Designing an antibody Fv against a Pantoea Mrr domain-containing protein

The target was a type IV restriction endonuclease Mrr domain-containing protein from Pantoea, or possibly a single domain of it. Its binding site combined one face of a helix with neighbouring strands and loops.

Target sequence: MNSSDQAVISATSFTQAATLLEQSSRAHVQLSWNISGDEFFRLVNLVKQGSEMSIEKEEDVFWLTQK

Starting antibody Fv: VH: QVQLVQSGAEVKKPGASVKVSCKASGYISDYQFISWVRQAPGQGLEWMGWIDTYLGITNYAQKLQGRVTMTTDTSTSTAYMELRSLRSDDTAVYYCARKFEIDGEPVYLWGRGTLVTVSS VL: DIQMTQSPSSVSASVGDRVTITCRASQGVGTAVAWYQQKPGKAPKLLIYAADELDSGVPSRFSGSGSGTDFTLTISSLQPEDFATYYCQQTIVRGYTFGGGTKVEIK

The predicted pose of the binder on its target:
Amino acid sequence: MNSSDQAVISATSFTQAATLLEQSSRAHVQLSWNISGDEFFRLVNLVKQGSEMSIEKEEDVFWLTQK
Amino acid sequence: QVQLVQSGAEVKKPGASVKVSCKASGYISDYQFISWVRQAPGQGLEWMGWIDTYLGITNYAQKLQGRVTMTTDTSTSTAYMELRSLRSDDTAVYYCARKFEIDGEPVYLWGRGTLVTVSS
Amino acid sequence: DIQMTQSPSSVSASVGDRVTITCRASQGVGTAVAWYQQKPGKAPKLLIYAADELDSGVPSRFSGSGSGTDFTLTISSLQPEDFATYYCQQTIVRGYTFGGGTKVEIK
């Protein structure tokens, strides 16, 4: 655990990422698969529906992070 | 019923900029995923980029990086695409395409297109 | 970028014919492929997303198949309103690349 304030997890599928959003994880989650446009749209809708997480883009990599 | 209304045709000189608008008329969801696609006369479709209206995250075609900016104004339900440093090969019809959800089902709508002509 | 190679570039067909259009990705794209229909002077219309899912209101004579690199759009019995240009698009990675198009013409 090398993060100063968050666990880092690699999500490798839409299903795994969606599950982490539902649990409102405190983790810093790298979205480590080729996200389709439809998957991205669906993830943003999940974030909008009340997750304490958000999607951020950092150097062409998408992340789920705590707001 | 929802329609997408794009701004009118434009004629520009090389080196200028153009800003095309795409307004939704009618009720649509709070979140939209908006793509811009262009088509040169007699040619195929070319993806330019997308923007989401919730996070404001943009993703642009590599060849257009640095020349294109996509924005939204949620108060007017209007998306904008600005292309700078225009060249004659930017002459095309520019389409906006919006994806949103109604009752959990995705809906895809396309504007009618905006012709941009770049000539001396 | 992922290249999408579409074939044939054109096909002449009669009403009632079965028409098959193919699209090959230069790299695997899973099932993230969409198909569009475009008539002259009109915006494209989405037919199929996720390789084989029909968009709402699209007639059942249209079908899609494939995964990985090889994808097919099939029109099982061509109708007069189906004469148009068809495009595939990979929708998985940046570039979101379209195929070159296939023009379906009346014979």

All structures and binding effects described here came from computation, not measurement. Residues are numbered sequentially along each chain, not by an antibody scheme.

In the starting model, the heavy chain covered target helix residues F40, F41 and V44. Heavy-chain D30 and K99 formed salt bridges with target K48 and D38, respectively, while light-chain CDR-L3 lay against target N34 and G37. Each mutant was made from, and compared with, the best design so far, called the current lead.

1. Light-chain Y49→L was predicted to weaken binding greatly. This framework tyrosine had no steady contact with the target, yet the mutant could not be placed reliably. Direct contacts did not explain the loss.

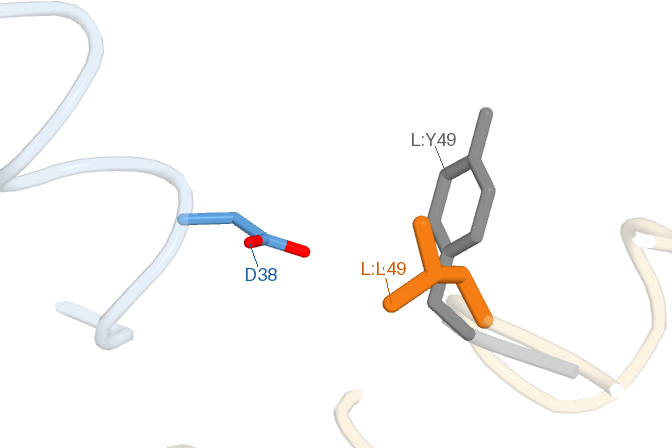
Light-chain Y49→L overlaid on the earlier pose near target D38, with the old side chain gray, the new one orange and the target blue. Each close-up shows one of several predicted models, with close polar atoms joined by dashes; a bond that most other predictions lack is treated as absent in the text.

2. Heavy-chain Y54→F strengthened predicted binding and became the current lead. Both rings at this CDR-H2 position rested against target V44 and K48. Removing the hydroxyl may have suited the nonpolar surface offered by the valine and the lysine's hydrocarbon stem.

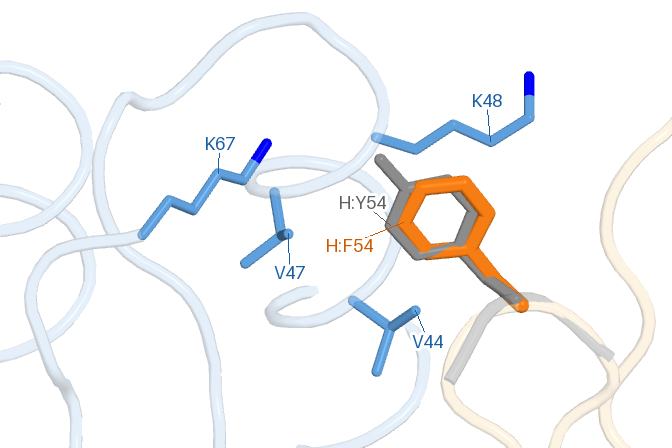
Heavy-chain Y54→F with target V44, V47, K48 and K67.

3. Modelling placed heavy-chain F100→L far below the current lead. The CDR-H3 phenylalanine had only grazed target F41, but with leucine no dependable binding pose emerged. The ring may have supported the loop carrying heavy-chain K99 and E101, which both contacted the helix.

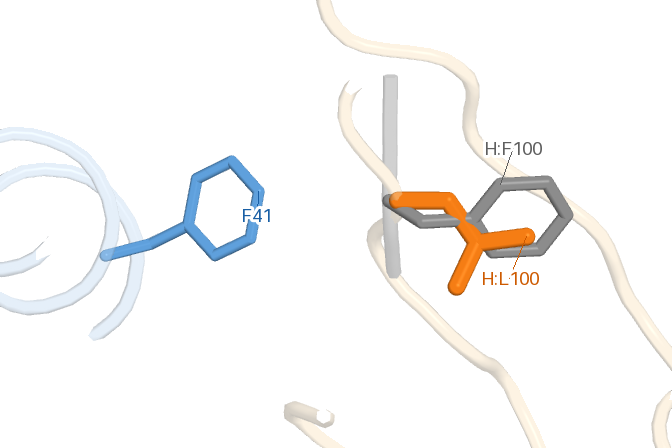
Heavy-chain F100→L with target F41.

4. With heavy-chain Y31→W in place, the target was predicted to be engaged far worse. Like tyrosine, the tryptophan in CDR-H1 touched target F41, V44, N45 and K48. Elsewhere, heavy-chain D52 gained contact with target V44, but heavy-chain E101 lost target F41, and light-chain I92 lost target N34 and S36. The larger ring may have shifted the whole Fv on the site.

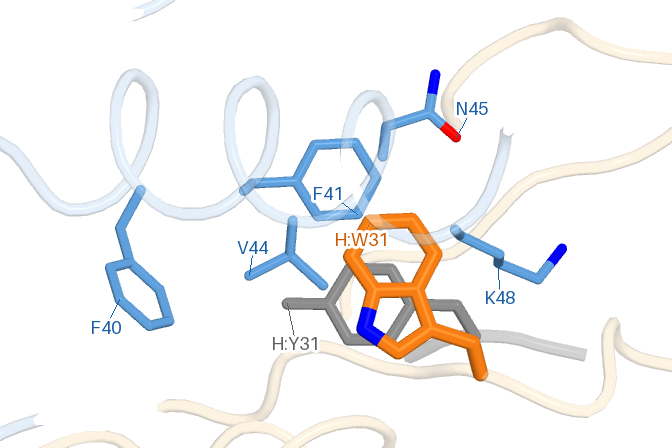
Heavy-chain Y31→W with target F40, F41, V44, N45 and K48.

5. Light-chain I92→P was predicted to weaken binding sharply. Isoleucine in CDR-L3 had lain against target N34 and S36, whereas the proline mutant had no trustworthy pose. Proline restricts the backbone and might have disturbed the adjacent hydrogen bond between light-chain T91 and target G37.

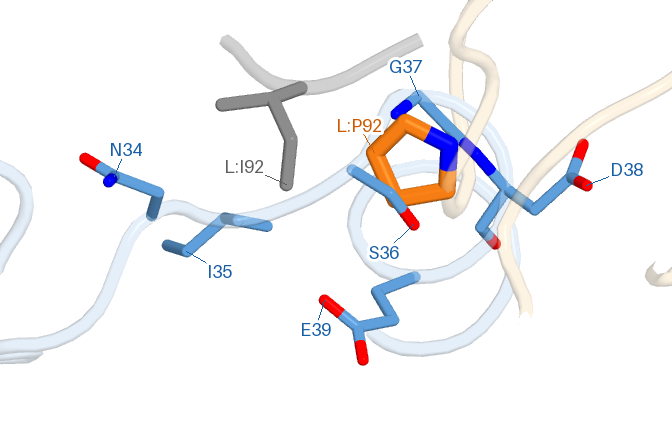
Light-chain I92→P overlaid on the earlier pose, with target N34 through E39.

6. Heavy-chain N59→S greatly weakened modelled binding. The CDR-H2 asparagine had just brushed target K57, and serine left the complex poorly defined. Serine may have been too short, although so faint a contact hardly explained so large a loss.

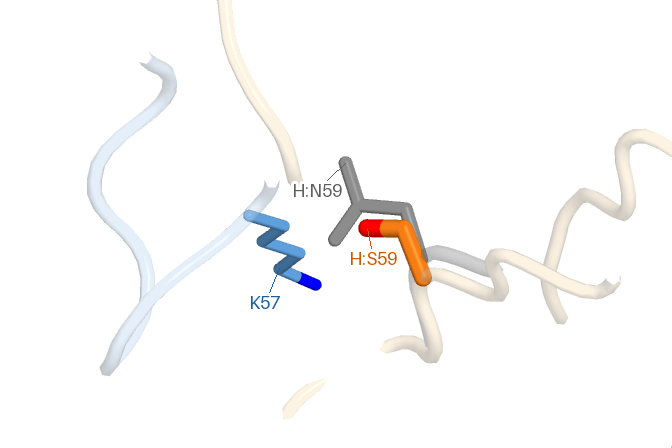
Heavy-chain N59→S overlaid on the earlier pose, with target K57.

7. The prediction for light-chain T91→I fell far below the current lead. Threonine in CDR-L3 had shared a backbone-to-backbone hydrogen bond with target G37, but the mutant could not be positioned with confidence. A bulkier, wholly nonpolar branch close to the backbone may have distorted the loop.

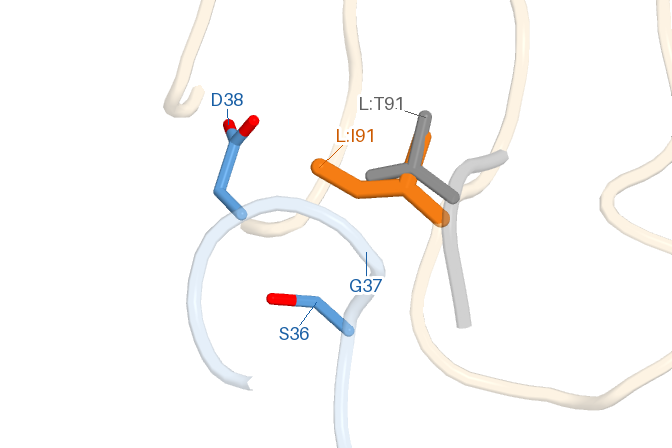
Light-chain T91→I overlaid on the earlier pose, with target S36, G37 and D38.

8. With light-chain Y49→K, predicted engagement was far worse. Lysine might have been expected to suit nearby target D38, but no reliable pose resulted. Since leucine had also fared badly, the tyrosine perhaps supported the antibody's own structure without steadily touching the target.

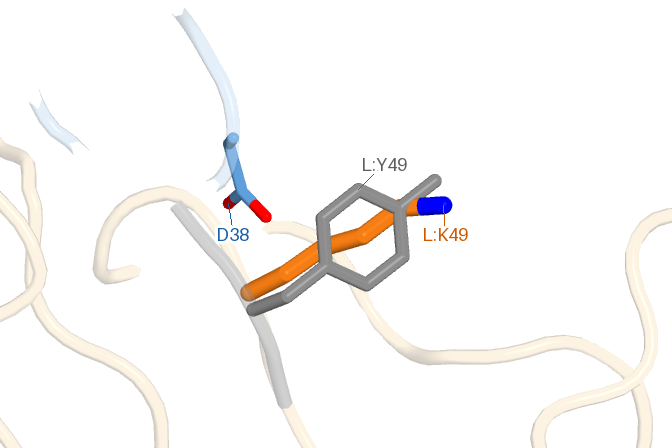
Light-chain Y49→K overlaid on the earlier pose, with target D38.

9. Heavy-chain Y31→N was computed to weaken binding severely. Tyrosine had spanned target F41, V44, N45 and K48, while the small, polar asparagine left the pose uncertain. Together with the tryptophan result, this suggested that the helix face needed a ring of about tyrosine's size.

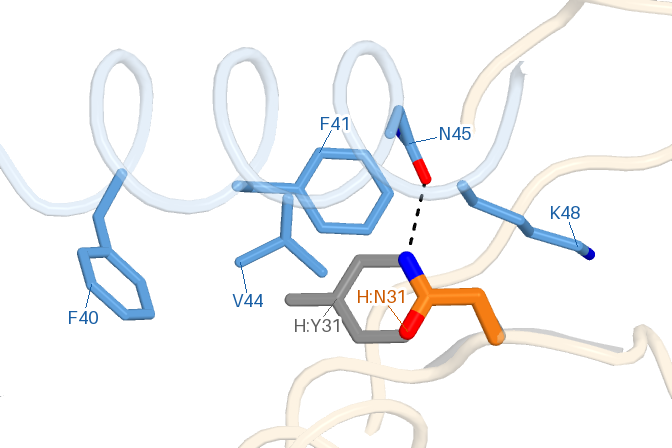
Heavy-chain Y31→N with target F40, F41, V44, N45 and K48.

10. Light-chain I92→F improved predicted binding and joined heavy-chain Y54→F in the current lead. Phenylalanine kept the contacts with target N34 and S36. Light-chain V93 now reached target F40, and new hydrogen bonds linked heavy-chain N59 to target K57 and light-chain R94 to the backbone of target W33. In exchange, R94 lost its salt bridge to target D60, and heavy-chain Y31 and F33 lost target N45 and G37, respectively. The benefit may have come from this wider resettling.

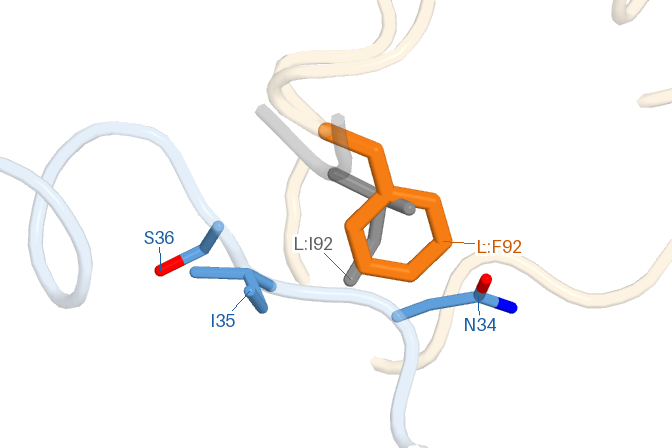
Light-chain I92→F with target N34, I35 and S36.

11. Modelling ranked heavy-chain W50→D far below the current lead. The CDR-H2 tryptophan had pressed against target F40 and F62, and no convincing complex was found with aspartate. A short, charged side chain probably could not cover these rings and would have been costly to bury.

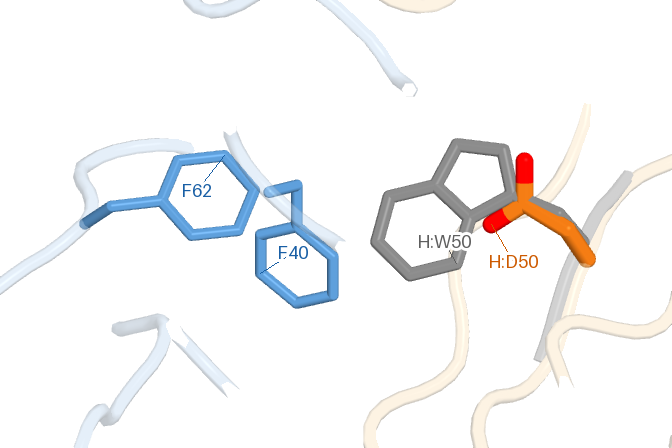
Heavy-chain W50→D overlaid on the earlier pose, with target F40 and F62.

12. With light-chain F92→S, the target was predicted to be engaged about as well as by the current lead, which kept F92. Serine only skimmed target I35, S36 and G37, but light-chain G28 and R94 gained hydrogen bonds to target N34, and light-chain A32 met target S36. These may have offset the loss of heavy-chain N59's bond to target K57 and light-chain R94's contacts with target W33 and F62. A ring was apparently not essential here.

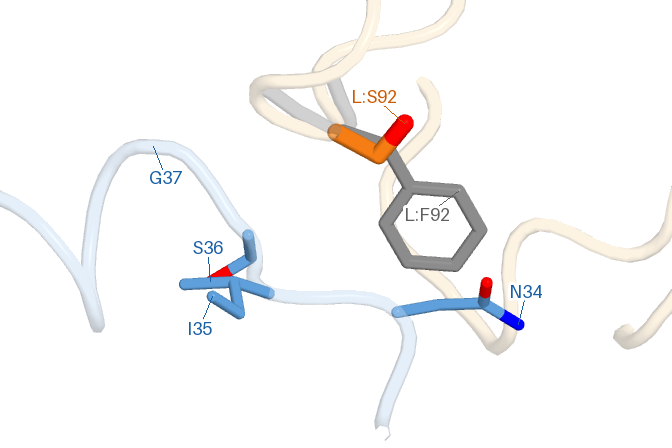
Light-chain F92→S with target N34, I35, S36 and G37.

13. Heavy-chain N59→E was predicted to leave binding about unchanged and was not kept. The hydrogen bond to target K57 became a salt bridge, while light-chain R94 traded its bond to target W33 for contact with target D60. The cost of stripping water from the charges may have cancelled their attraction.

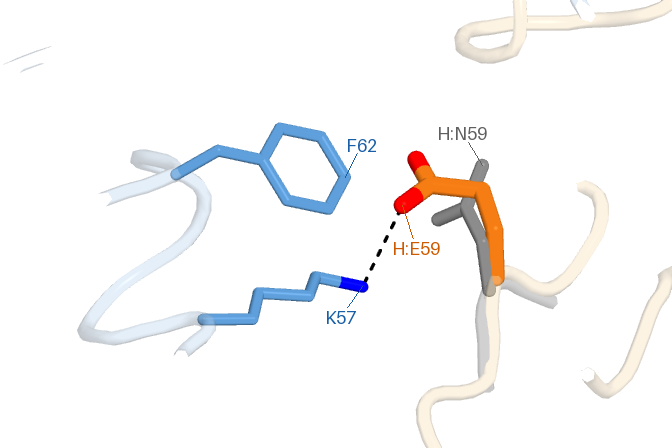
Heavy-chain N59→E with target K57 and F62.

14. Light-chain Y96→N weakened modelled binding. The CDR-L3 tyrosine had covered target G37, whereas asparagine made no lasting contact, and light-chain F92 also lost target S36. Glycine leaves the backbone exposed, and a broad ring probably fitted that surface better than a short amide.

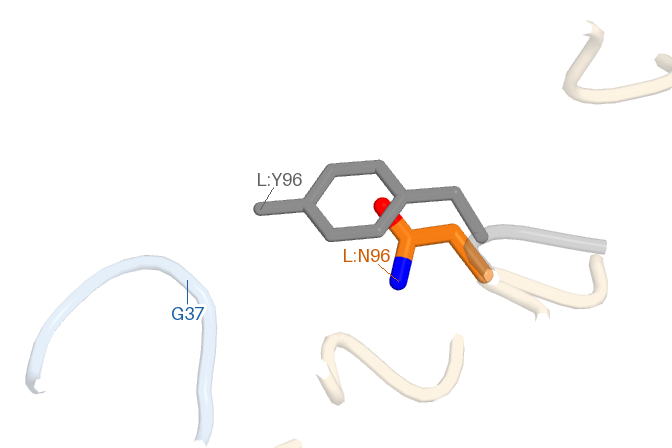
Light-chain Y96→N with target G37.

15. The prediction placed light-chain T91→Q above the current lead, and the replacement was carried forward. The backbone hydrogen bond to target G37 persisted, and light-chain R94 lost its bond to target W33, so the contacts did not explain the gain. Unlike threonine and isoleucine, glutamine is unbranched near the backbone, which may have eased the loop's fit.

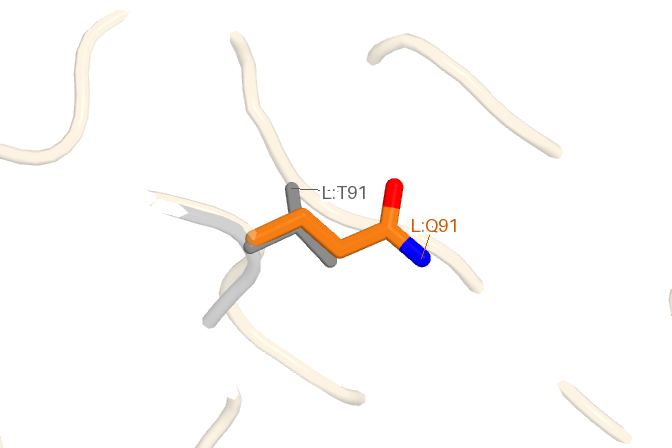
Light-chain T91→Q, with no target residue close enough to be drawn.

16. With heavy-chain D52→R, computed engagement was far worse. The CDR-H2 aspartate had sat against target F40, and arginine left no well-defined pose. Its length, its opposite charge or both may have disrupted the packing there.

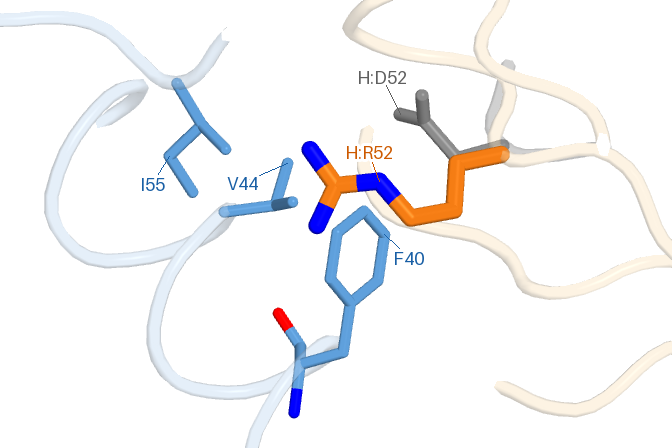
Heavy-chain D52→R overlaid on the earlier pose, with target F40, V44 and I55.

17. Heavy-chain L55→E was predicted to weaken binding. Leucine in CDR-H2 had bridged target V44 and I55, while glutamate kept I55, lost V44 and hydrogen-bonded to target S54. Heavy-chain F54 gained target V47, and heavy-chain I57 exchanged target F40 for E56. The new polar bond apparently did not repay the lost hydrophobic packing.

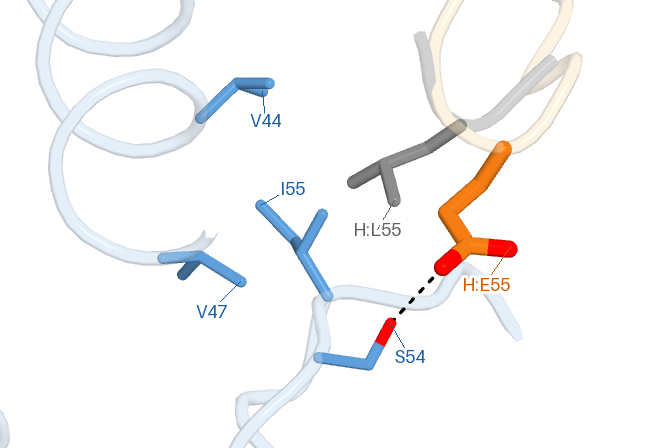
Heavy-chain L55→E with target V44, V47, S54 and I55.

18. Light-chain R94→L left predicted binding much as it was and was not adopted. In the current lead, this CDR-L3 arginine made only glancing contact with target N34, D60, V61 and F62. Leucine settled against target D60 and F62, and heavy-chain N59 added packing with target K57. The positive charge therefore seemed dispensable.

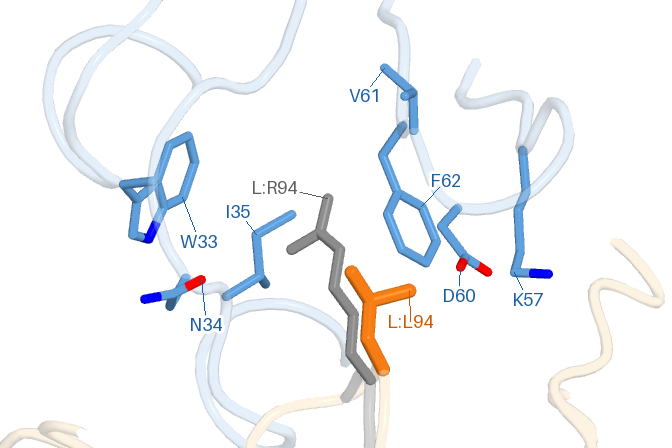
Light-chain R94→L with target residues including N34, K57, D60, V61 and F62.

The best design was mutant 15, carrying heavy-chain Y54→F + light-chain T91→Q + light-chain I92→F. It was predicted to bind far better than the starting Fv, and its interface was modelled with confidence.

Final design: VH: QVQLVQSGAEVKKPGASVKVSCKASGYISDYQFISWVRQAPGQGLEWMGWIDTFLGITNYAQKLQGRVTMTTDTSTSTAYMELRSLRSDDTAVYYCARKFEIDGEPVYLWGRGTLVTVSS VL: DIQMTQSPSSVSASVGDRVTITCRASQGVGTAVAWYQQKPGKAPKLLIYAADELDSGVPSRFSGSGSGTDFTLTISSLQPEDFATYYCQQQFVRGYTFGGGTKVEIK

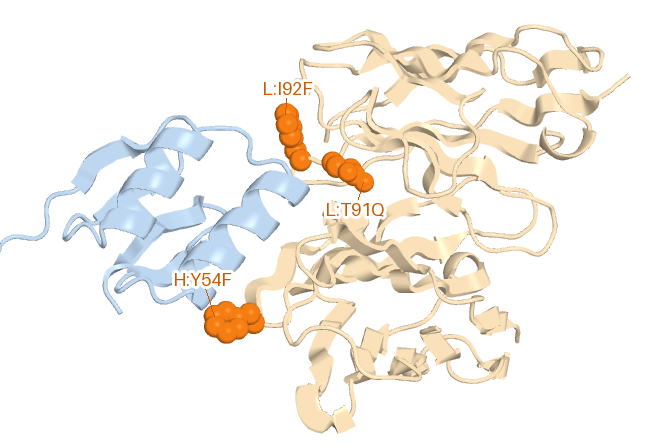
The whole final complex, with the target pale blue, the binder pale orange and the side chains that differ from the start as orange spheres.

Overall, the predictions favored a largely hydrophobic heavy-chain surface over target F40, F41, V44, I55 and F62. It was built around tyrosine at heavy-chain position 31, tryptophan at 50, phenylalanine at 54 and leucine at 55. Packing by heavy-chain F33 and I57 and the salt bridges to target D38 and K48 accompanied it, although no mutant tested these.

In the light chain, the predictions favored a CDR-L3 whose backbone could hydrogen-bond to target I35 and G37, with glutamine at 91, phenylalanine or serine at 92 and tyrosine at 96. Light-chain position 94 accepted arginine or leucine, and heavy-chain position 59 accepted asparagine or glutamate, though serine fared badly in an earlier lead.

The predictions disfavored acidic replacements at heavy-chain 50 and 55, arginine at heavy-chain 52, a larger ring or a small polar group at heavy-chain 31, isoleucine at light-chain 91 and proline at light-chain 92. They also favored keeping the aromatic rings of light-chain Y49 and heavy-chain F100, however little these touched the target.